Reshaping a minibinder for a bacterial DNA repair methyltransferase

The target is a bacterial methylated-DNA--protein-cysteine methyltransferase, a protein that repairs DNA by moving a stray methyl group onto its own cysteine. The site combines the edge of a beta sheet with nearby loops and parts of helices. The binder has 71 residues.

Target sequence: MTVIRYAYFTHRTGPRGTWEAAVRRTGDDEALVGLGLLPPGVDPMNEDSPSPLTEKLFKELAEYLDGHRTEFDIPLAPEGTEFRRAVWDVLRRIPYGETRSYKEVALALGDPNAARAVGGACNRNPILVLVPCHRVIGASGDLTGFALGLDVKTSLLELEAAHRPEP

Starting binder: MSRDRDRDRRYRARRIYLDPEGNVIGRSPSREFSESELPEILSEELNYFLKFGSSGNPYRYYIVLELLDDE

Here is the predicted structure of the unmutated complex.
């Protein structure tokens, strides 16, 4: 039996709003299955049910939003088709402060003709930030798509550009 | 055989929040659920919609509801 629990976090820096995490629990096992952002002033739908995993997640998320963390140590279980999960795995390998085009992601999957389908998978990303769809941009540098909304995407890219680790 | 009729189709839903100009400014985590859970999920969404409409915030939202394939 899988139980989904939700937890909430607000932080001073980064995109405005309240982060909403969804954790799948099966016995003692926990994995993050969702992370979204509620706009300022929007009430959450679900009851706040913190866990050790969400406490760790929100500590790491706070560090990331403050520009002090570039990688996360959180077990993820994004649900989706085999293709979508493969896209999200490629996204997770894009380094902090770097970007890729949709075509470059398609090439990394081994299917150079899949750029449109990659865009669809980015739009369906269930775990914002930790699956870094914000790091995928148009070939000319355009910020397009529904994955995070342009304001959030811009905010995350600016954060990462400002805090890129030195070589 | 009734096994195929008993197998629930799967759905995924998420909310997409918009500012007054129609720009996306937030989104909920996706939720996956079975067809047998759909009436309860829709009831919860209706209650949320009514609460959202009375909150005085300037935002709108829509729900993306997706039927998932078996594959």
């Amino acid at each position: 039996m899988t139980v989904i629990r939700y937890a909430y976090f607000t932080h001073r820096t980064g995109p405005r709003g309240t982060w909403e995490a969804a954790v799948r629990r099966t016995g003692d096992d926990e994995a993050l299955v969702g992370l979204g952002l509620l706009p300022p002033g929007v009430d959450p739908m679900n009851e706040d049910s913190p866990s050790p995993l969400t406490e760790k997640l929100f500590k790491e998320l706070a560090e990331y939003l403050d520009g002090h963390r570039t990688e996360f140590d959180i077990p993820l279980a994004p649900e989706g088709t085999e293709f979508r999960r493969a896209v999200w795995d490629v996204l997770r390998r894009i380094p902090y402060g770097e970007t890729r085009s949709y075509k470059e992601v398609a090439l990394a999957l081994g299917d150079p003709n899949a750029a449109r389908a990659v865009g669809g998978a980015c739009n369906r990303n269930p775990i914002l930030v930790l699956v870094p769809c914000h790091r995928v941009i148009g070939a000319s540098g355009d910020l397009t798509g529904f994955a995070l909304g342009l304001d959030v995407k811009t905010s995350l890219l600016e954060l990462e550009a400002a805090h890129r680790p030195e070589p | 055989m009734s096994r195929d009729r008993d197998r629930d189709r799967r759905y995924r839903a998420r909310r997409i929040y918009l500012d007054p100009e129609g720009n996306v400014i937030g989104r909920s985590p996706s939720r996956e659920f079975s067809e047998s859970e759909l009436p309860e999920i829709l009831s919860e969404e209706l209650n949320y919609f009514l609460k959202f409409g009375s909150s005085g915030n300037p935002y709108r939202y829509y729900i993306v509801l997706e039927l998932l394939d078996d594959e």

All structures here are computed, and every verdict on binding is a forecast from a modeled interface, with nothing measured. Each mutant is built from and compared with the template, the best design so far.

What do R14S, G26W and F52I do together? The binder's Arg14 hydrogen-bonds to the backbone of target Asn123, Gly26 grazes target Leu37 and Pro39, and Phe52 rests on target Val42.

Prediction: The mutant scores below the template, with no reliable pose. Tryptophan may crowd the target strand, while serine and isoleucine may fall short of the old partners, but the three effects cannot be separated.

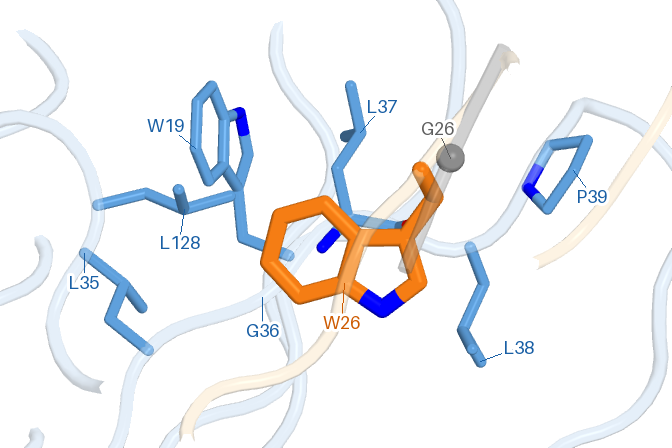
G26W overlaid on the template's pose near target Leu37 and Pro39, with the old side chain gray, the new one orange and target residues blue, as in all close-ups. Dashes in these pictures mark polar contacts in a single prediction; a bond that most other predictions lack is treated as absent in the text.

How about I25V with V64E? On the binder's second strand, Ile25 lies against target Pro39; on its fourth, Val64 has no lasting partner.

Prediction: Predicted affinity rises sharply, and this becomes the template. Val25 keeps the proline contact, and Glu64 forms a salt bridge with target Arg124. That charge pairing is a plausible source of the gain, though neither swap is tested alone.

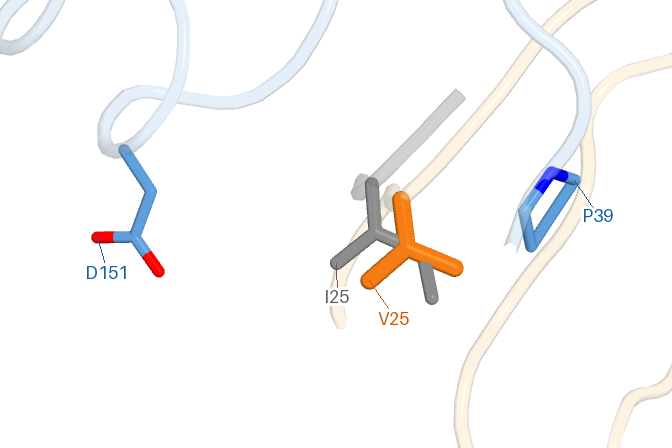
I25V beside target Pro39 and Asp151.

What if R27W is the only swap? Binder Arg27 pairs backbone to backbone with target Leu37, hydrogen-bonds to the backbone of Asn125, and leans on Leu128 and Ala147.

Prediction: The mutant scores level with the template, which stays. Trp27 retains the Leu37 pairing and touches Leu128 and Leu148, so nonpolar packing may make up for the lost bond to Asn125.

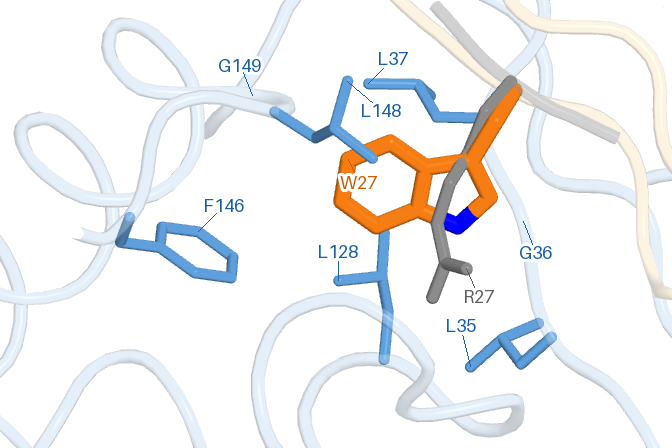
R27W among target Leu37, Leu128 and Leu148.

Suppose we combine Y17L, R27A and P29K? Binder Tyr17 covers target Leu38, Pro39 and Val42, Arg27 sits as just described, and Pro29, in a loop, meets target Glu20, Ala22 and Gly34.

Prediction: The calculation strongly disfavors this mutant and finds no convincing pose. Shrinking two side chains probably strips away packing, although lysine could also contribute to the loss.

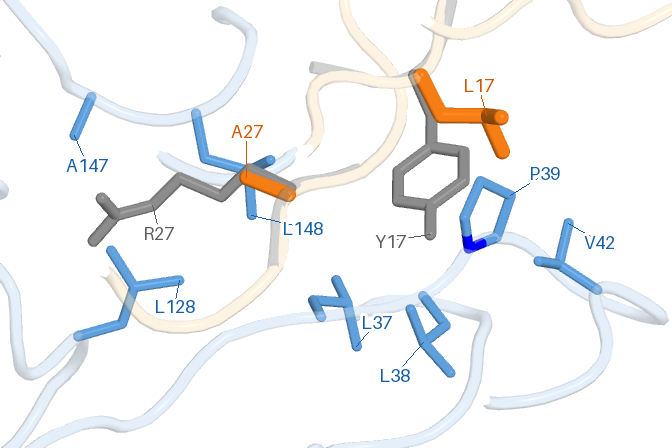
R27A and Y17L overlaid on the template's pose, near target Leu37, Leu38, Pro39 and Val42.

And P29A alone? This replaces the binder proline lying against target Glu20, Ala22 and Gly34.

Prediction: The swap is predicted to stabilize the complex and is carried forward. Ala29 still touches Glu20 and Gly34, and its backbone now hydrogen-bonds to Glu20. Proline has no backbone NH to donate, so freeing that group is the likely benefit.

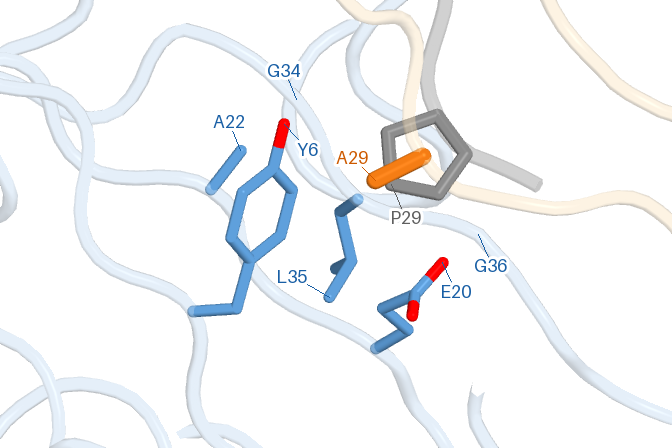
P29A near target Glu20, Ala22 and Gly34.

What follows from R27V plus A29V? Binder Arg27 currently bonds to the backbones of target Leu37 and Asn125 and touches Leu128, Ala147 and Leu148. Ala29 sits against Glu20 and Gly34.

Prediction: The pair scores above the template, and both valines stay. Val27 keeps the Leu37 pairing and the Leu148 contact. Val29 holds the bond to Glu20 while also reaching target Tyr6, Ala22 and Leu35. Valine prefers extended backbones and may steady this stretch, but the credit belongs to the pair.

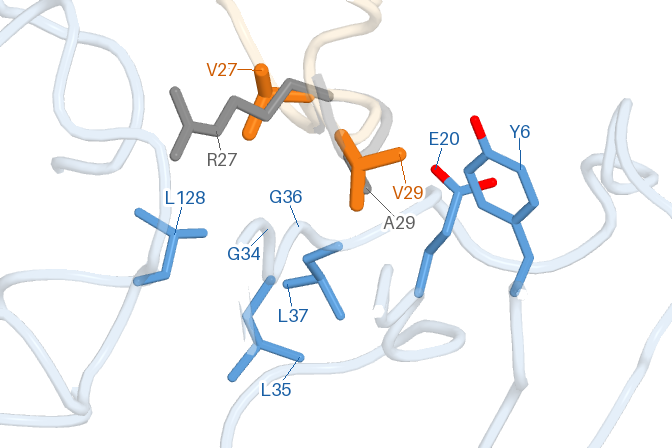
R27V and A29V along target Tyr6, Glu20, Leu35 and Leu37.

Where do Y17A and E32D take us? Binder Tyr17 spans target Leu38, Pro39 and Val42, while Glu32 lies near the similarly charged target Glu79.

Prediction: Predicted affinity falls steeply, and no dependable pose emerges. Aspartate keeps the negative charge, so losing the aromatic ring is the likelier cause. Both mutants that replace Tyr17 fare badly, though each carries other swaps.

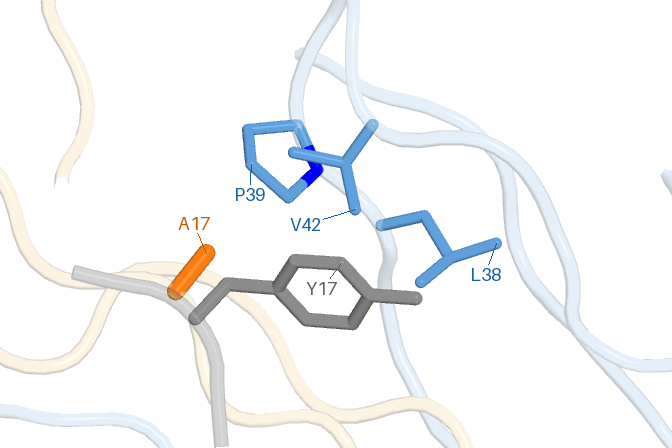
Y17A facing target Leu38, Pro39 and Val42.

What about G26D, F52E and E66G? Binder Gly26 brushes target Leu37, Pro39 and Leu148, Phe52 contacts Val42, and Glu66 makes a salt bridge with Arg84.

Prediction: This mutant scores far below the template, and its placement is uncertain. It brings acids to nonpolar surfaces and removes a charge pair, any of which could be costly.

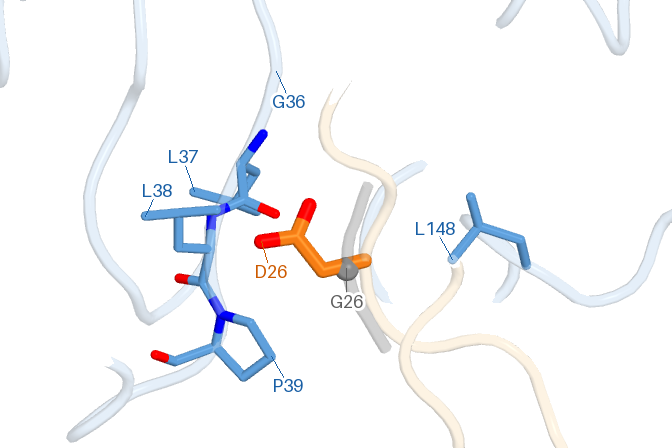
G26D overlaid on the template's pose near target Leu37, Pro39 and Leu148.

How do R12W, E32V and N57L fare? Binder Arg12 hydrogen-bonds to the backbone of target Glu79 but sits near the positive Arg84. Glu32 is close to Glu79, and Asn57, in a loop, makes no consistent contact.

Prediction: The calculation favors the trio, giving a new template. Trp12 lies on target Arg124, Val32 on Glu79, and Leu57 on Gly41 and Val42. Binder Arg14 gains a hydrogen bond to Asn123, and Tyr59 one to the backbone of Pro40, while Glu64 loses its salt bridge. Trading like-charge encounters for packing probably helps, though no swap can be singled out.

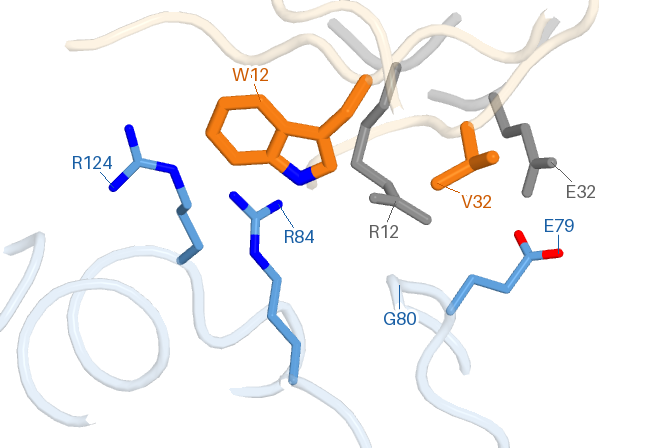
R12W and E32V near target Glu79, Arg84 and Arg124.

What happens with V29A? Binder Val29 touches target Tyr6, Glu20, Ala21, Ala22, Gly34 and Leu35, and its backbone bonds to Glu20.

Prediction: Predicted affinity holds steady, so the template keeps valine. Ala29 touches only Glu20 and Gly34 but preserves the hydrogen bond. That bond seems to matter more than the wider packing, which hints that R27V drove the earlier gain of the two valines, albeit in a different background.

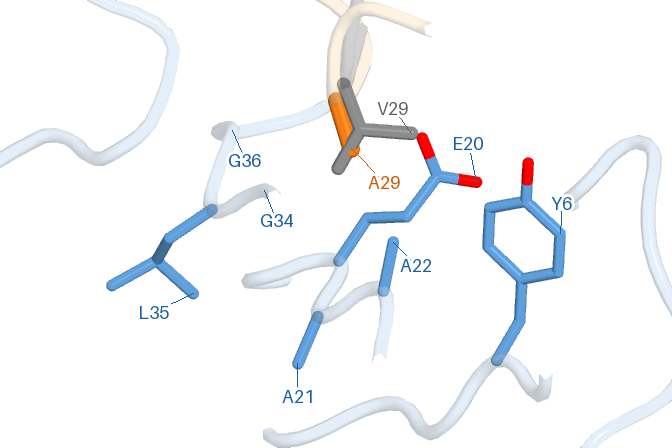
V29A near target Tyr6, Glu20 and Gly34.

What of S28F with Y59L? Binder Ser28 skims target Glu20, Gly36 and Leu38. Tyr59 lies across Pro39, Pro40 and Val42 and hydrogen-bonds to the Pro40 backbone.

Prediction: The pair is predicted to destabilize the complex greatly. Phe28 meets Glu20, but Leu59 retains only Pro39. Binder Arg15 also leaves target Met45, and Val29 leaves Tyr6 and Ala21. Reduced coverage of the proline loop, displacement by the bulky Phe28, or both may be responsible.

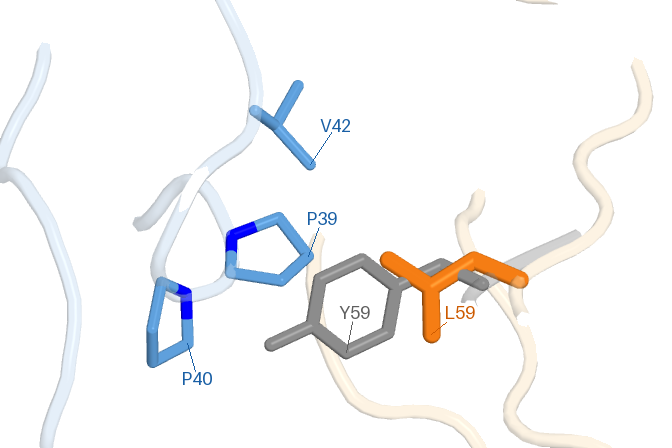
Y59L beside target Pro39, Pro40 and Val42.

What does the charge reversal E40R do? Glu40 is on the binder's helix, without a regular target partner.

Prediction: The calculation is essentially indifferent, and the template stands. Arg40 finds no partner either, presumably being too far from the interface for its charge to matter.

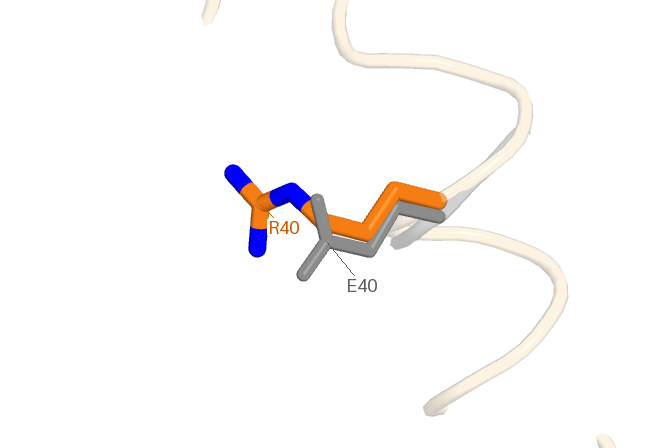
E40R, with no target residue near enough to draw.

How would V27F, S30E and Y59F work together? Binder Val27 pairs with target Leu37 and touches Leu148, Ser30 just reaches Pro126, and Tyr59 both covers the proline loop and bonds to Pro40.

Prediction: Predicted affinity falls. Phe27 keeps the pairing and adds contacts with target Gly36, Leu128 and Ala147, but Glu30 approaches the negative Glu79. Phe59 packs as before without the hydrogen bond, and binder Arg14 loses a bond to Asn123. Since tryptophan was tolerated at 27, repulsion and lost bonds are likelier explanations than bulk.

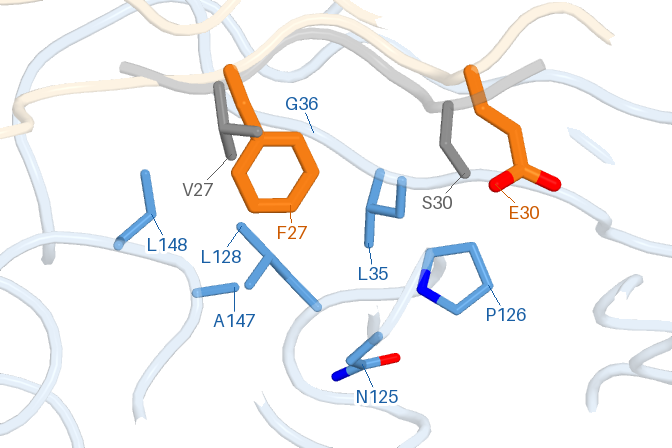
V27F and S30E near target Pro126, Leu128 and Leu148.

What comes of D6N, R31I and E45Q? Binder Asp6 has no stable contact, Arg31 grazes target Tyr6 and Met45, and Glu45, on the helix, rests against Met45.

Prediction: The mutant roughly ties with the template and is not adopted. Asn6 remains unengaged, Ile31 brushes Tyr6, and Gln45 still lies on Met45, a contact that probably depends on shape more than charge.

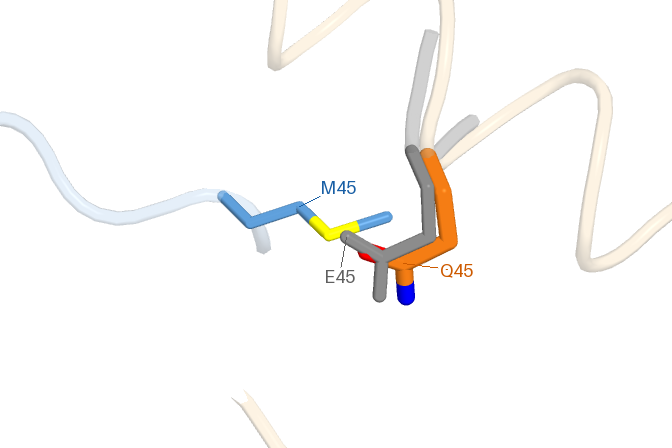
E45Q against target Met45.

And V29A joined by I41V? Binder Val29 spreads over the target sheet around Glu20, bonding to that residue, while Ile41 in the helix has no persistent target contact.

Prediction: The calculation shows no clear preference, so the template remains. Ala29 again keeps its backbone bond and Val41 finds no partner. Binder Arg10 comes near target Arg85 with no evident net cost.

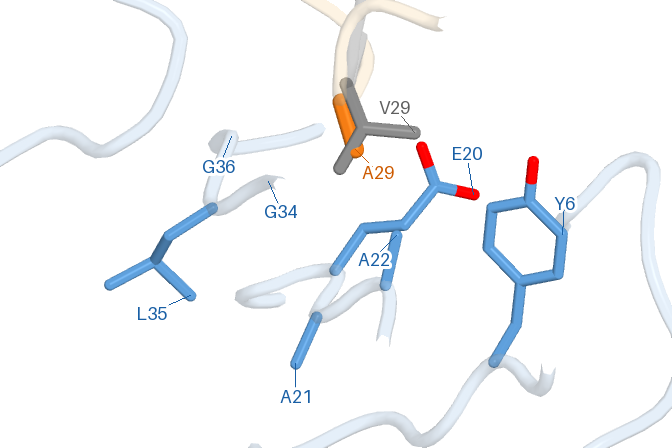
V29A with target Glu20, Ala22 and Gly34.

What do D6N and R31I do as a pair? Binder Asp6 is unpartnered, and Arg31 only skirts target Tyr6 and Met45.

Prediction: Predicted affinity barely moves, and neither swap is kept. Asn6 stays free and Ile31 lightly touches target Ile4 and Tyr6, suggesting that both positions are peripheral. Because the outcome is similar with or without E45Q, that swap also looks neutral.

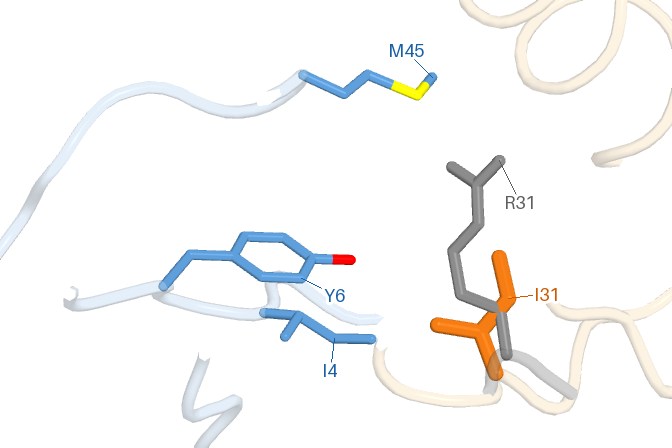
R31I near target Ile4, Tyr6 and Met45.

The best design overall carries R12W, I25V, R27V, P29V, E32V, N57L and V64E. It scores far above the start, and its interface is modeled with confidence.

Final binder: MSRDRDRDRRYWARRIYLDPEGNVVGVSVSRVFSESELPEILSEELNYFLKFGSSGLPYRYYIELELLDDE

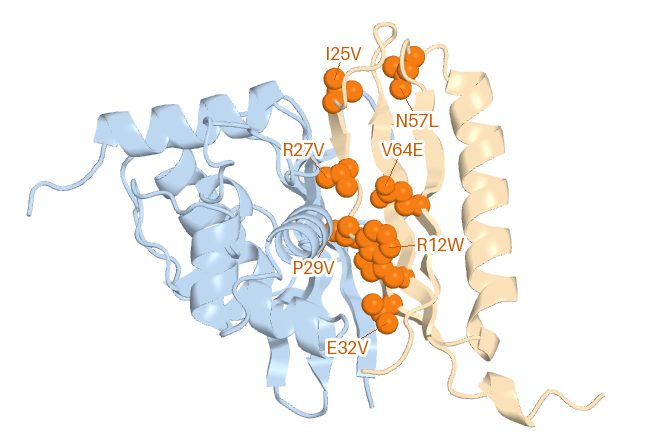
The final complex, with the target pale blue, the binder pale orange and side chains that differ from the start as orange spheres.

So what does this target want? The predictions favor backbone hydrogen bonds from binder position 27 to target Leu37 and from 29 to Glu20. Valine serves at both, and alanine does as well at 29, where proline is less suitable. They also favor covering the target stretch from Leu38 to Val42 with aromatic and nonpolar side chains: Tyr17, Val25, Phe52, Leu57 and Tyr59, whose hydroxyl can bond to Pro40. Binder Arg15, Glu45 and Tyr48 surround target Met45.

On the charged side, the favored design places Trp12 on target Arg124, Arg14 at Asn123, Glu66 between Arg84 and Arg124, and neutral Val32 by Glu79. Glu64 arrives with a large predicted gain, although its salt bridge does not last. The calculations argue against shrinking Tyr17 or Tyr59, putting bulk or charge at Gly26, replacing Phe52, or adding acid near target Glu79, with the caution that these lessons come from combined swaps. The changes tried at binder positions 6, 31, 40 and 41 make little predicted difference.